Our target is a transcriptional regulator of fatty acid biosynthesis from Bacillota.

Here is its sequence: MDRLELGIPELRERIKQMAEEARNKLQAIASTDVIGELIDLEVGKSGISIMTVTADMVLEKTQVARAHYIFAQANSLALAVVDAPAAVTGVANIKYKVPVRVGEKLVAKAEVVRKRGNKYFIWVKTRNDVEEVFRAKFIMVSLEHEGR

And here is the minibinder we start from: ERIVEKVTVLFVLPNGGGRYYAAFVTFTIYRDEDDPDKFRIKVRIVVKNVTKEEADRLLERFKGRDFVVELQ

The two are predicted to dock like this:
Amino acid sequence: MDRLELGIPELRERIKQMAEEARNKLQAIASTDVIGELIDLEVGKSGISIMTVTADMVLEKTQVARAHYIFAQANSLALAVVDAPAAVTGVANIKYKVPVRVGEKLVAKAEVVRKRGNKYFIWVKTRNDVEEVFRAKFIMVSLEHEGR
Amino acid sequence: ERIVEKVTVLFVLPNGGGRYYAAFVTFTIYRDEDDPDKFRIKVRIVVKNVTKEEADRLLERFKGRDFVVELQ
């Protein structure tokens, strides 16, 4: 009998709807959307993921990590921080600063630096134990305003 | 005057590696500054990567304390 009440039935229904939307995003994150392992996420603000470079991620001859894995970690993290049910990458300005090799643990940190309308400006910096190995400046476009 | 009420819902989801995501979804409810008959809702989602033991402790802590939001 001791439940907290929200006061208005319409408000309670709205919260249920928003909770279901949040649950759907969280299920997508938990399934396959984040490349690497998510450590922390505050949707709409920032996120941190870790990816350890394994033998299947490197070029056999050089043992250098294939660039698309490094990009995928950063881009998937950027998508996860967008506060919308769906988003696409509009622009990616990236730099691969140093070669990455098997066994390196890459920490990617994403930060929303600006939001304008349905565009999220997200900077991602990826480091190993020594230095920054990659950075990206993304413009992510949320699709919630583009329902046609 | 604004009335602030917060409700946190916990979701625990396996992440495929023997660990779990603990997602804290917090709803902050307050009266609209321009229309006292309306409420505004702010949603904050924070996700932490946790062990099974940590996830079980969190589920126990939230079991009797969560404001109930049915997600069905």

Every structure and binding effect you will meet is a prediction; nothing has been measured.

## Design 1

We begin by changing binder Pro14 to Leu, Phe27 to Leu and Glu70 to Ala. Phe27 rests against Ile15, Met18 and Ala19 on a target helix, while Pro14 and Glu70 only graze target Ala30 and Lys16, respectively.

This design underperforms in silico, so the starting sequence remains the parent, the one we build on. The variant cannot be placed reliably on the target. Losing the aromatic ring is a plausible cause, though the other changes may contribute.

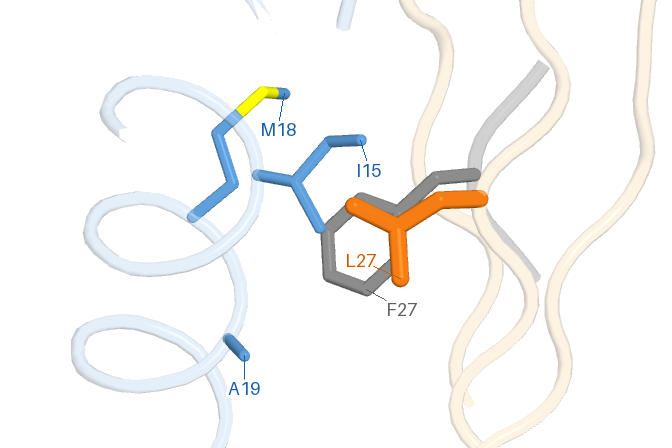
Binder Phe27 to Leu beside target Ile15, Met18 and Ala19, with the old side chain gray, the new one orange and target residues blue. Dashes in these pictures mark polar contacts in a single prediction; a bond that most other predictions lack is treated as absent in the text.

## Design 2

Next come binder Phe11 to Gln and Asn49 to Trp. Phe11 lies against target Arg23 and Leu26. Asn49, on the binder's third strand, hydrogen bonds to target Glu37 and to the backbone of Leu38 and Ile39.

The pair is expected to reduce affinity, and we drop it. No dependable bound structure emerges, so we can only suspect that Gln gives up hydrophobic contact, or that Trp disrupts a compact polar network.

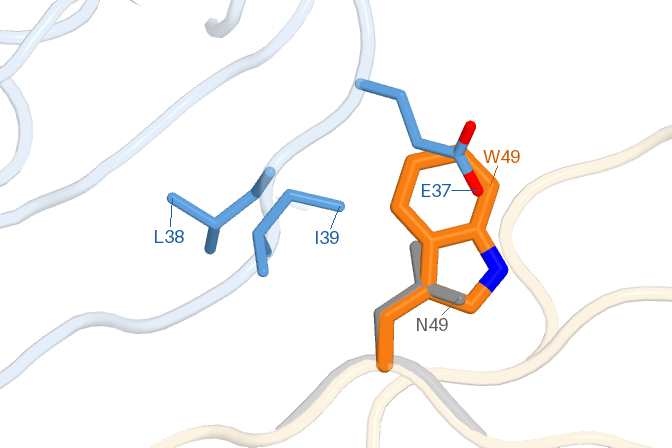
Binder Asn49 to Trp, overlaid on the parent's pose, with target Glu37, Leu38 and Ile39.

## Design 3

Now take a single change, Gly17 to Lys, in a binder loop. The glycine has no lasting contact with the target.

The result is predicted to bind more tightly and becomes the parent. Lys17 hydrogen bonds to the backbone of target Gly36. Its long, flexible side chain probably lets this loop reach a surface that glycine cannot.

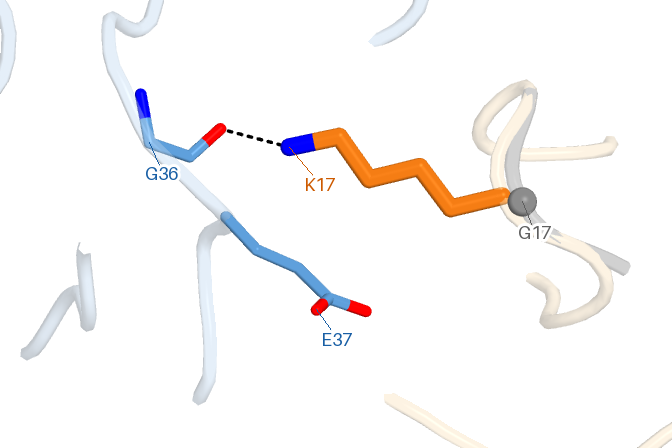
Binder Gly17 to Lys near target Gly36 and Glu37.

## Design 4

Here we change binder Ala23 to Trp and Arg44 to His. Ala23, on the second strand, touches target Leu26, and Arg44 forms a salt bridge with target Glu42.

This variant is predicted to bind more weakly, so the parent stays. Trp23 reaches target Leu26 and Ala30, and His44 hydrogen bonds to Glu42 in place of the salt bridge. The binder also shifts: its Leu13, Val25 and Ile41 lose contact with target Leu26, Ala22 and Leu11, respectively. Perhaps the large ring pries the surfaces apart, although the lost charge could matter too.

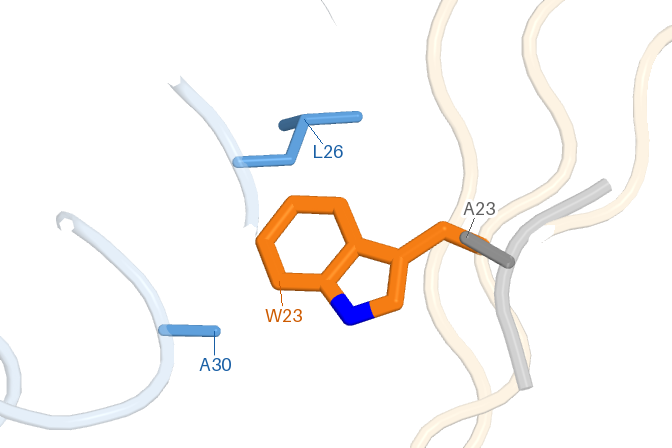
Binder Ala23 to Trp with target Leu26 and Ala30.

## Design 5

On the binder's third strand, we change Phe39 to Tyr and Ile45 to Met. Phe39 meets target Ile8 and Leu11. Ile45 touches target Val43 and shares a backbone hydrogen bond with it.

Together they outperform the parent in silico, and we keep both. Met45 holds on to Val43 and also lies against target Ala22, Lys25 and Leu26, while Tyr39 retains Leu11. Flexible methionine may better fill the space beside the helix, but neither change is tested alone.

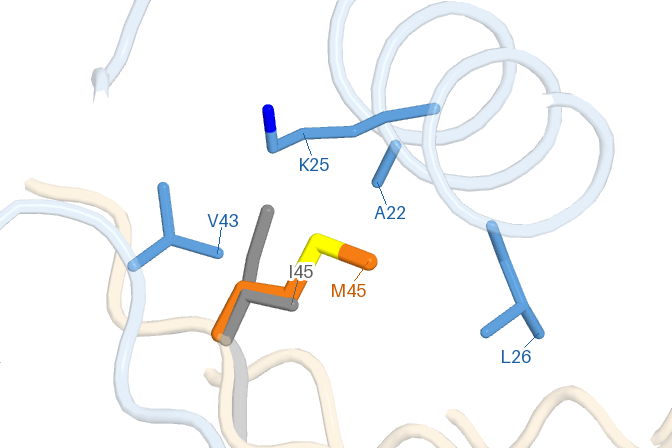
Binder Ile45 to Met among target Ala22, Lys25, Leu26 and Val43.

## Design 6

Consider binder Phe11 to Glu with Tyr21 to Trp. In this parent, Phe11 contacts target Ala19 and Arg23. Tyr21 nestles among target Leu26, Ile29, Ala30 and Leu38, hydrogen bonding to the Leu38 backbone.

These changes are expected to reduce affinity sharply, and neither is kept. Trp21 retains only Ile29 and Ala30, without the hydrogen bond, and Glu11 touches target Leu26 instead of its former partners. Likely costs are the missing tyrosine hydroxyl and a charge placed against a hydrophobic surface.

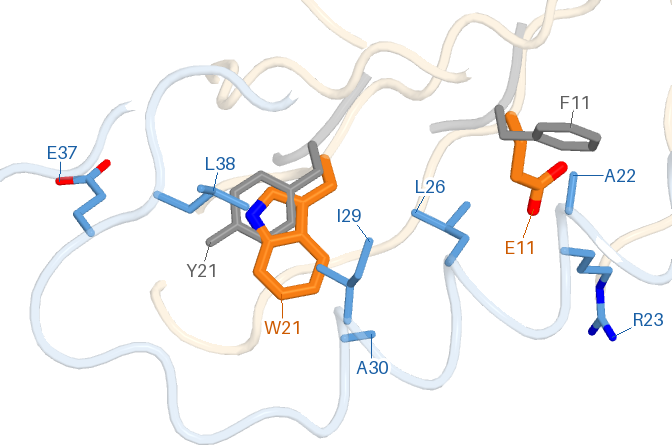
Binder Tyr21 to Trp and Phe11 to Glu, with target residues including Arg23, Leu26, Ile29, Ala30 and Leu38.

## Design 7

What happens if two binder rings each gain a hydroxyl, through Phe11 to Tyr and Phe27 to Tyr? Phe11 sits on target Ala19 and Arg23, and Phe27 on Ile15, Met18 and Ala19.

The design underperforms badly in silico and is set aside. Tyr11 contacts target Arg23 and Leu26, Tyr27 loses Ile15, and binder Tyr21 loses Leu26. One reading is that the hydrophobic patch under position 27 cannot satisfy a hydroxyl, though this pair alone cannot establish that.

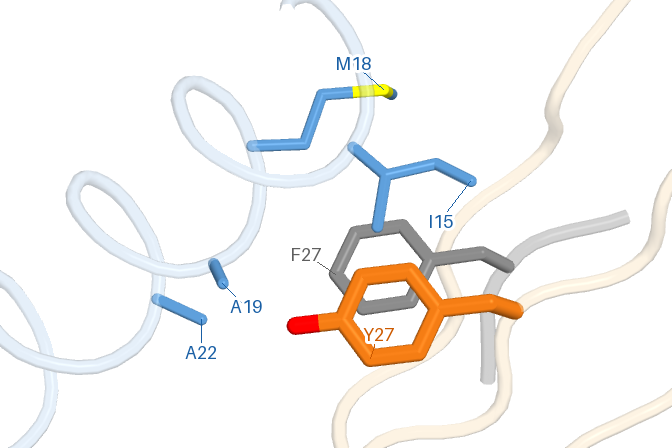
Binder Phe27 to Tyr facing target Ile15, Met18, Ala19 and Ala22.

## Design 8

This time the binder changes are Glu5 to His, Tyr39 to Ile and Phe67 to Ile. Tyr39 leans on target Leu11, while the other two make no consistent contact.

The combination is predicted to bind more weakly, leaving the parent in place. His5 finds target Leu6, but Ile39 only brushes Leu11 and Arg14, and Ile67 remains unengaged. Isoleucine may be too short to replace the ring at position 39.

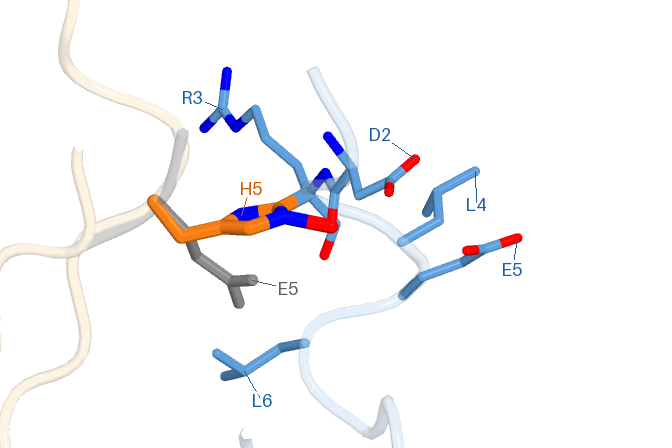
Binder Glu5 to His beside the target stretch from Asp2 to Leu6.

## Design 9

Now we change binder Leu13 to Ala, Val47 to Ile and Val69 to Glu. Leu13 touches target Leu26. Val47 sits among target Leu26, Leu38 and Leu41, pairing with the Leu41 backbone, and Val69 has no regular partner.

This set is expected to enhance affinity, and all three changes enter the parent. Ala13 and Ile47 preserve the old contacts, while Glu69 forms a salt bridge with target Arg23. Elsewhere, binder Arg65 and Phe67 pick up target Asp2 and Lys16, although Lys17 loses its bond to target Gly36. The new charge pair could explain the gain, as could a fuller fit among the leucines.

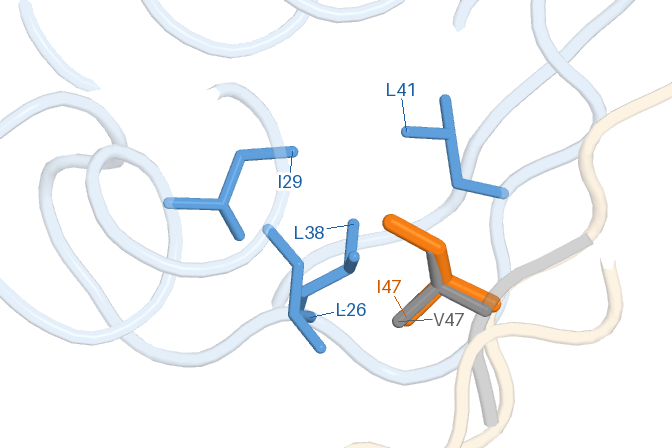
Binder Val47 to Ile among target Leu26, Ile29, Leu38 and Leu41.

## Design 10

We turn to binder Phe11 to Tyr, Asp32 to Ser and Val46 to Thr. Phe11 contacts target Ala19 and Arg23, Val46 touches target Glu42, and Asp32 sits in a loop with no stable target contact.

Predicted affinity is about the same, so we retain the parent. Tyr11 adds contact with target Ala22 and a hydrogen bond to the Ala19 backbone, while Thr46 and Ser32 behave like their predecessors. The new bond may merely repay the cost of taking a hydroxyl out of water.

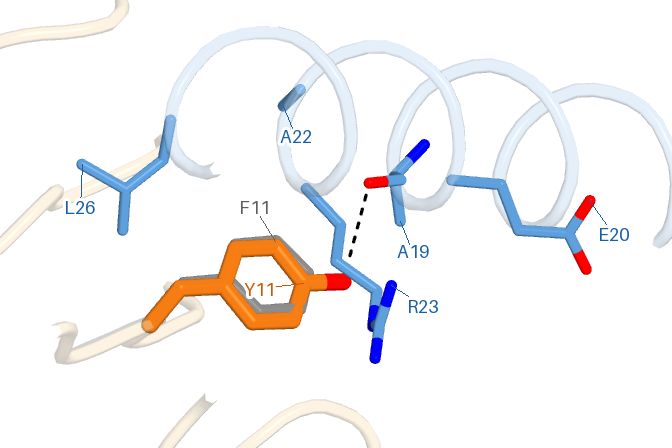
Binder Phe11 to Tyr with target Ala19, Glu20, Ala22, Arg23 and Leu26.

## Design 11

Take binder Val12 to Ile, Ile47 to His and Leu71 to Met. Val12 skims target Leu26, Ile47 occupies the target's cluster of Leu26, Leu38 and Leu41, and Leu71 lies along target Arg23, Leu26 and Gln27.

The variant is predicted to bind far more weakly, and we discard it. Its position on the target is too uncertain to read contacts from. Polar histidine among leucines is the natural suspect, since the other changes are conservative.

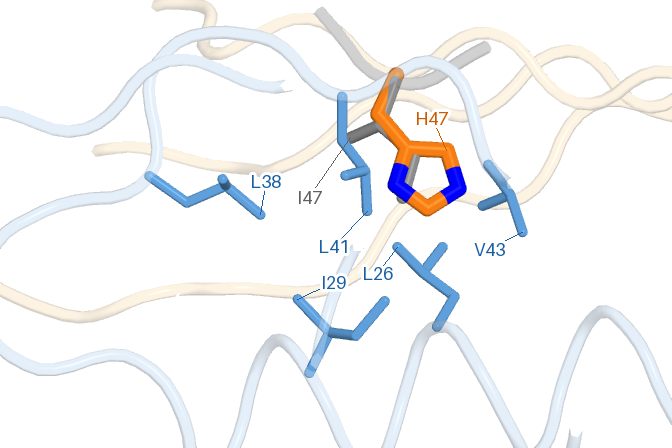
Binder Ile47 to His with target Leu26, Ile29, Leu38, Leu41 and Val43.

## Design 12

Here is a charge reversal, binder Lys48 to Asp. The lysine lies against Asp40 on a target strand and forms a salt bridge with it.

In silico, the reversal underperforms, so lysine stays. Asp48 makes no sustained target contact, and several contacts elsewhere rearrange. The likeliest explanation is that attraction to Asp40 has turned into repulsion.

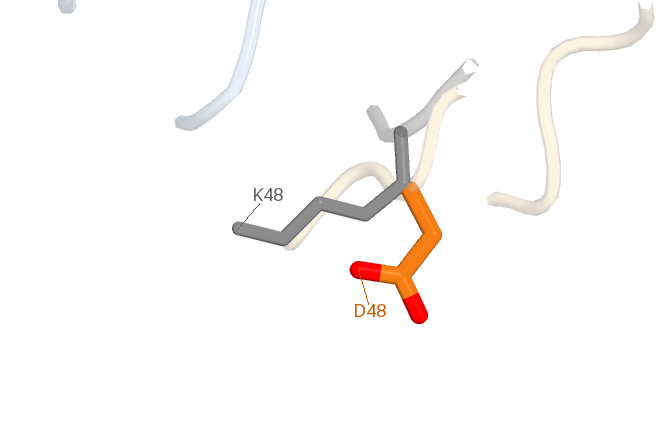
Binder Lys48 to Asp, with the parent superimposed on the new pose.

## Design 13

Now we look at binder Val46 to Thr by itself. The valine, on the third strand, rests against target Glu42.

Expected affinity is essentially unchanged, and the parent stands. Thr46 touches the same glutamate. Both side chains are beta-branched and similar in size, so shape may count for more than polarity here.

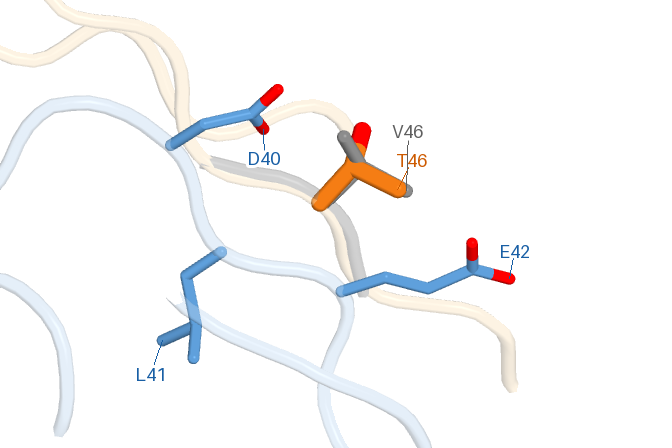
Binder Val46 to Thr alongside target Asp40, Leu41 and Glu42.

## Design 14

We also see binder Phe11 to Tyr alone, starting from a ring that contacts target Ala19 and Arg23.

It performs on a par with the parent in silico and is not adopted. Tyr11 keeps both partners and again hydrogen bonds to the Ala19 backbone. This points toward Phe27 to Tyr as the trouble in design 7, with the caution that the parent there is different.

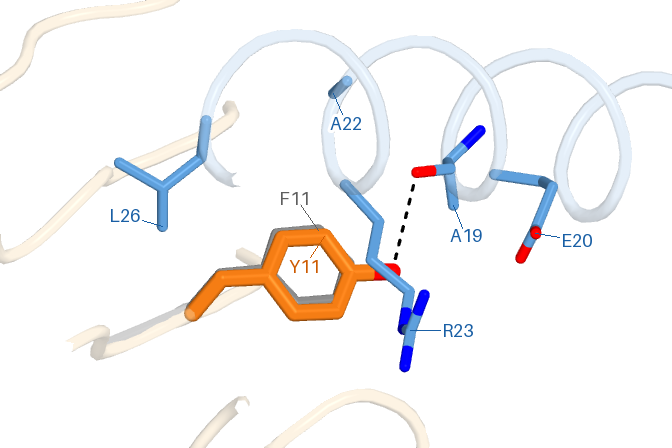
Binder Phe11 to Tyr near target Ala19, Glu20, Ala22, Arg23 and Leu26.

## Design 15

Next are binder Ile41 to Asp and Arg44 to Lys. Ile41 fits against target Leu11, Arg14, Ile15 and Met18, and Arg44 pairs with target Glu42.

The changes are expected to reduce affinity, so we leave them behind. Asp41 gains a salt bridge with Arg14 and keeps Met18, but loses Leu11 and Ile15. Lys44 hardly reaches Glu42. Apparently the new salt bridge cannot make up for the old one and the lost hydrophobic contact together.

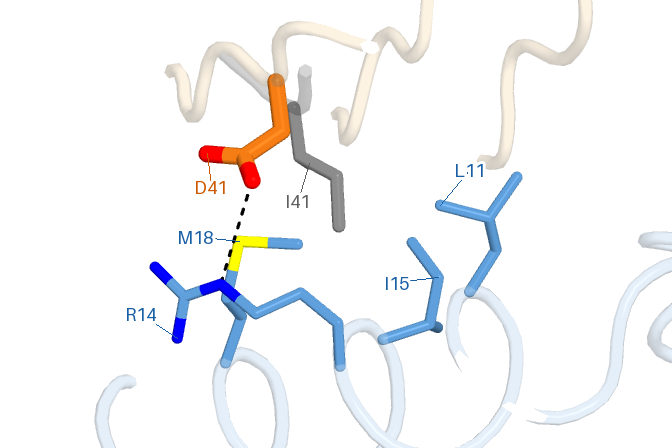
Binder Ile41 to Asp with target Leu11, Arg14, Ile15 and Met18.

## Design 16

Consider binder Phe27 to Met, Val46 to Gln and Ile47 to Ala. On the target, Phe27 covers Ile15, Met18 and Ala19, Val46 meets Glu42, and Ile47 contacts Leu26, Leu38 and Leu41.

This design is predicted to bind much more weakly and is not kept. Met27 and Gln46 retain their partners, but Ala47 holds only Leu41, and binder Lys48 loses its salt bridge with target Asp40. Alanine probably leaves a gap among the leucines, though the other changes may share the blame.

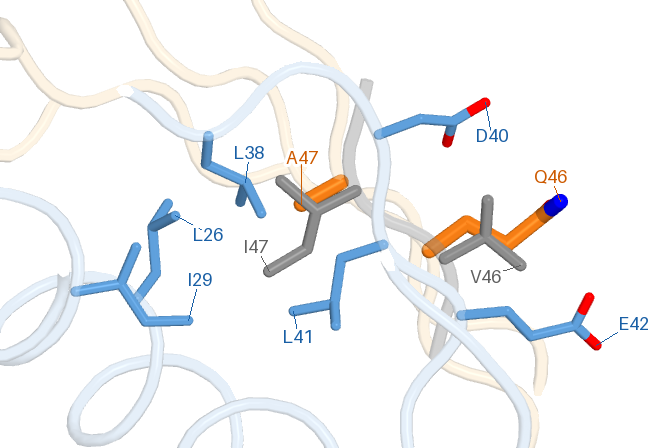
Binder Ile47 to Ala and Val46 to Gln, with target Leu26, Ile29, Leu38, Asp40, Leu41 and Glu42.

## What the predictions favor

The best overall is design 9, predicted to bind far more tightly than the start. It carries Leu13 to Ala, Gly17 to Lys, Phe39 to Tyr, Ile45 to Met, Val47 to Ile and Val69 to Glu.

Its sequence is: ERIVEKVTVLFVAPNGKGRYYAAFVTFTIYRDEDDPDKYRIKVRMVIKNVTKEEADRLLERFKGRDFVEELQ

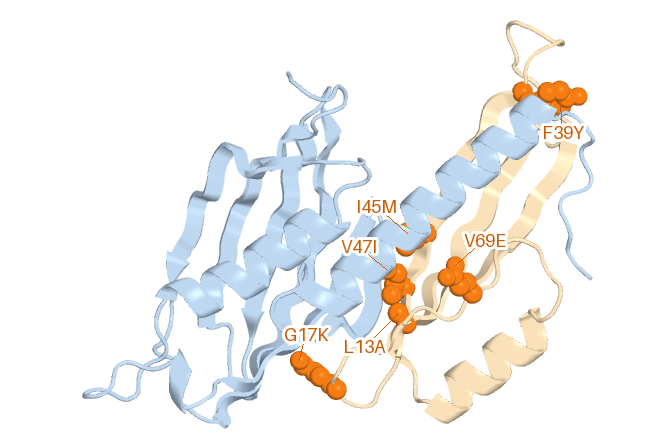
The final complex, with the target pale blue, the binder pale orange and side chains that differ from the start as orange spheres.

So what does this target want? The predictions favor a sheet that pairs its edge with the target backbone, through binder positions 45, 47 and 49, and lays a hydrophobic face on the target helix. On that face they favor Phe at 27, Ile at 41 and 47, Met at 45, Tyr at 21 and 39, and a small residue at 23. Position 11 accepts Phe or Tyr, and position 46 Val or Thr.

Around that core, they favor complementary charges: binder Arg44, Lys48 and Glu69 opposite target Glu42, Asp40 and Arg23, respectively. Binder Lys17 and Asn49 suit the region around target Glu37.

They argue against an acid at binder position 48. Less certainly, because those changes come in groups, they also argue against Trp at 21, 23 or 49, added polarity at 27, 41 or 47, Glu or Gln at 11, and shrinking the side chain at 39 or 47.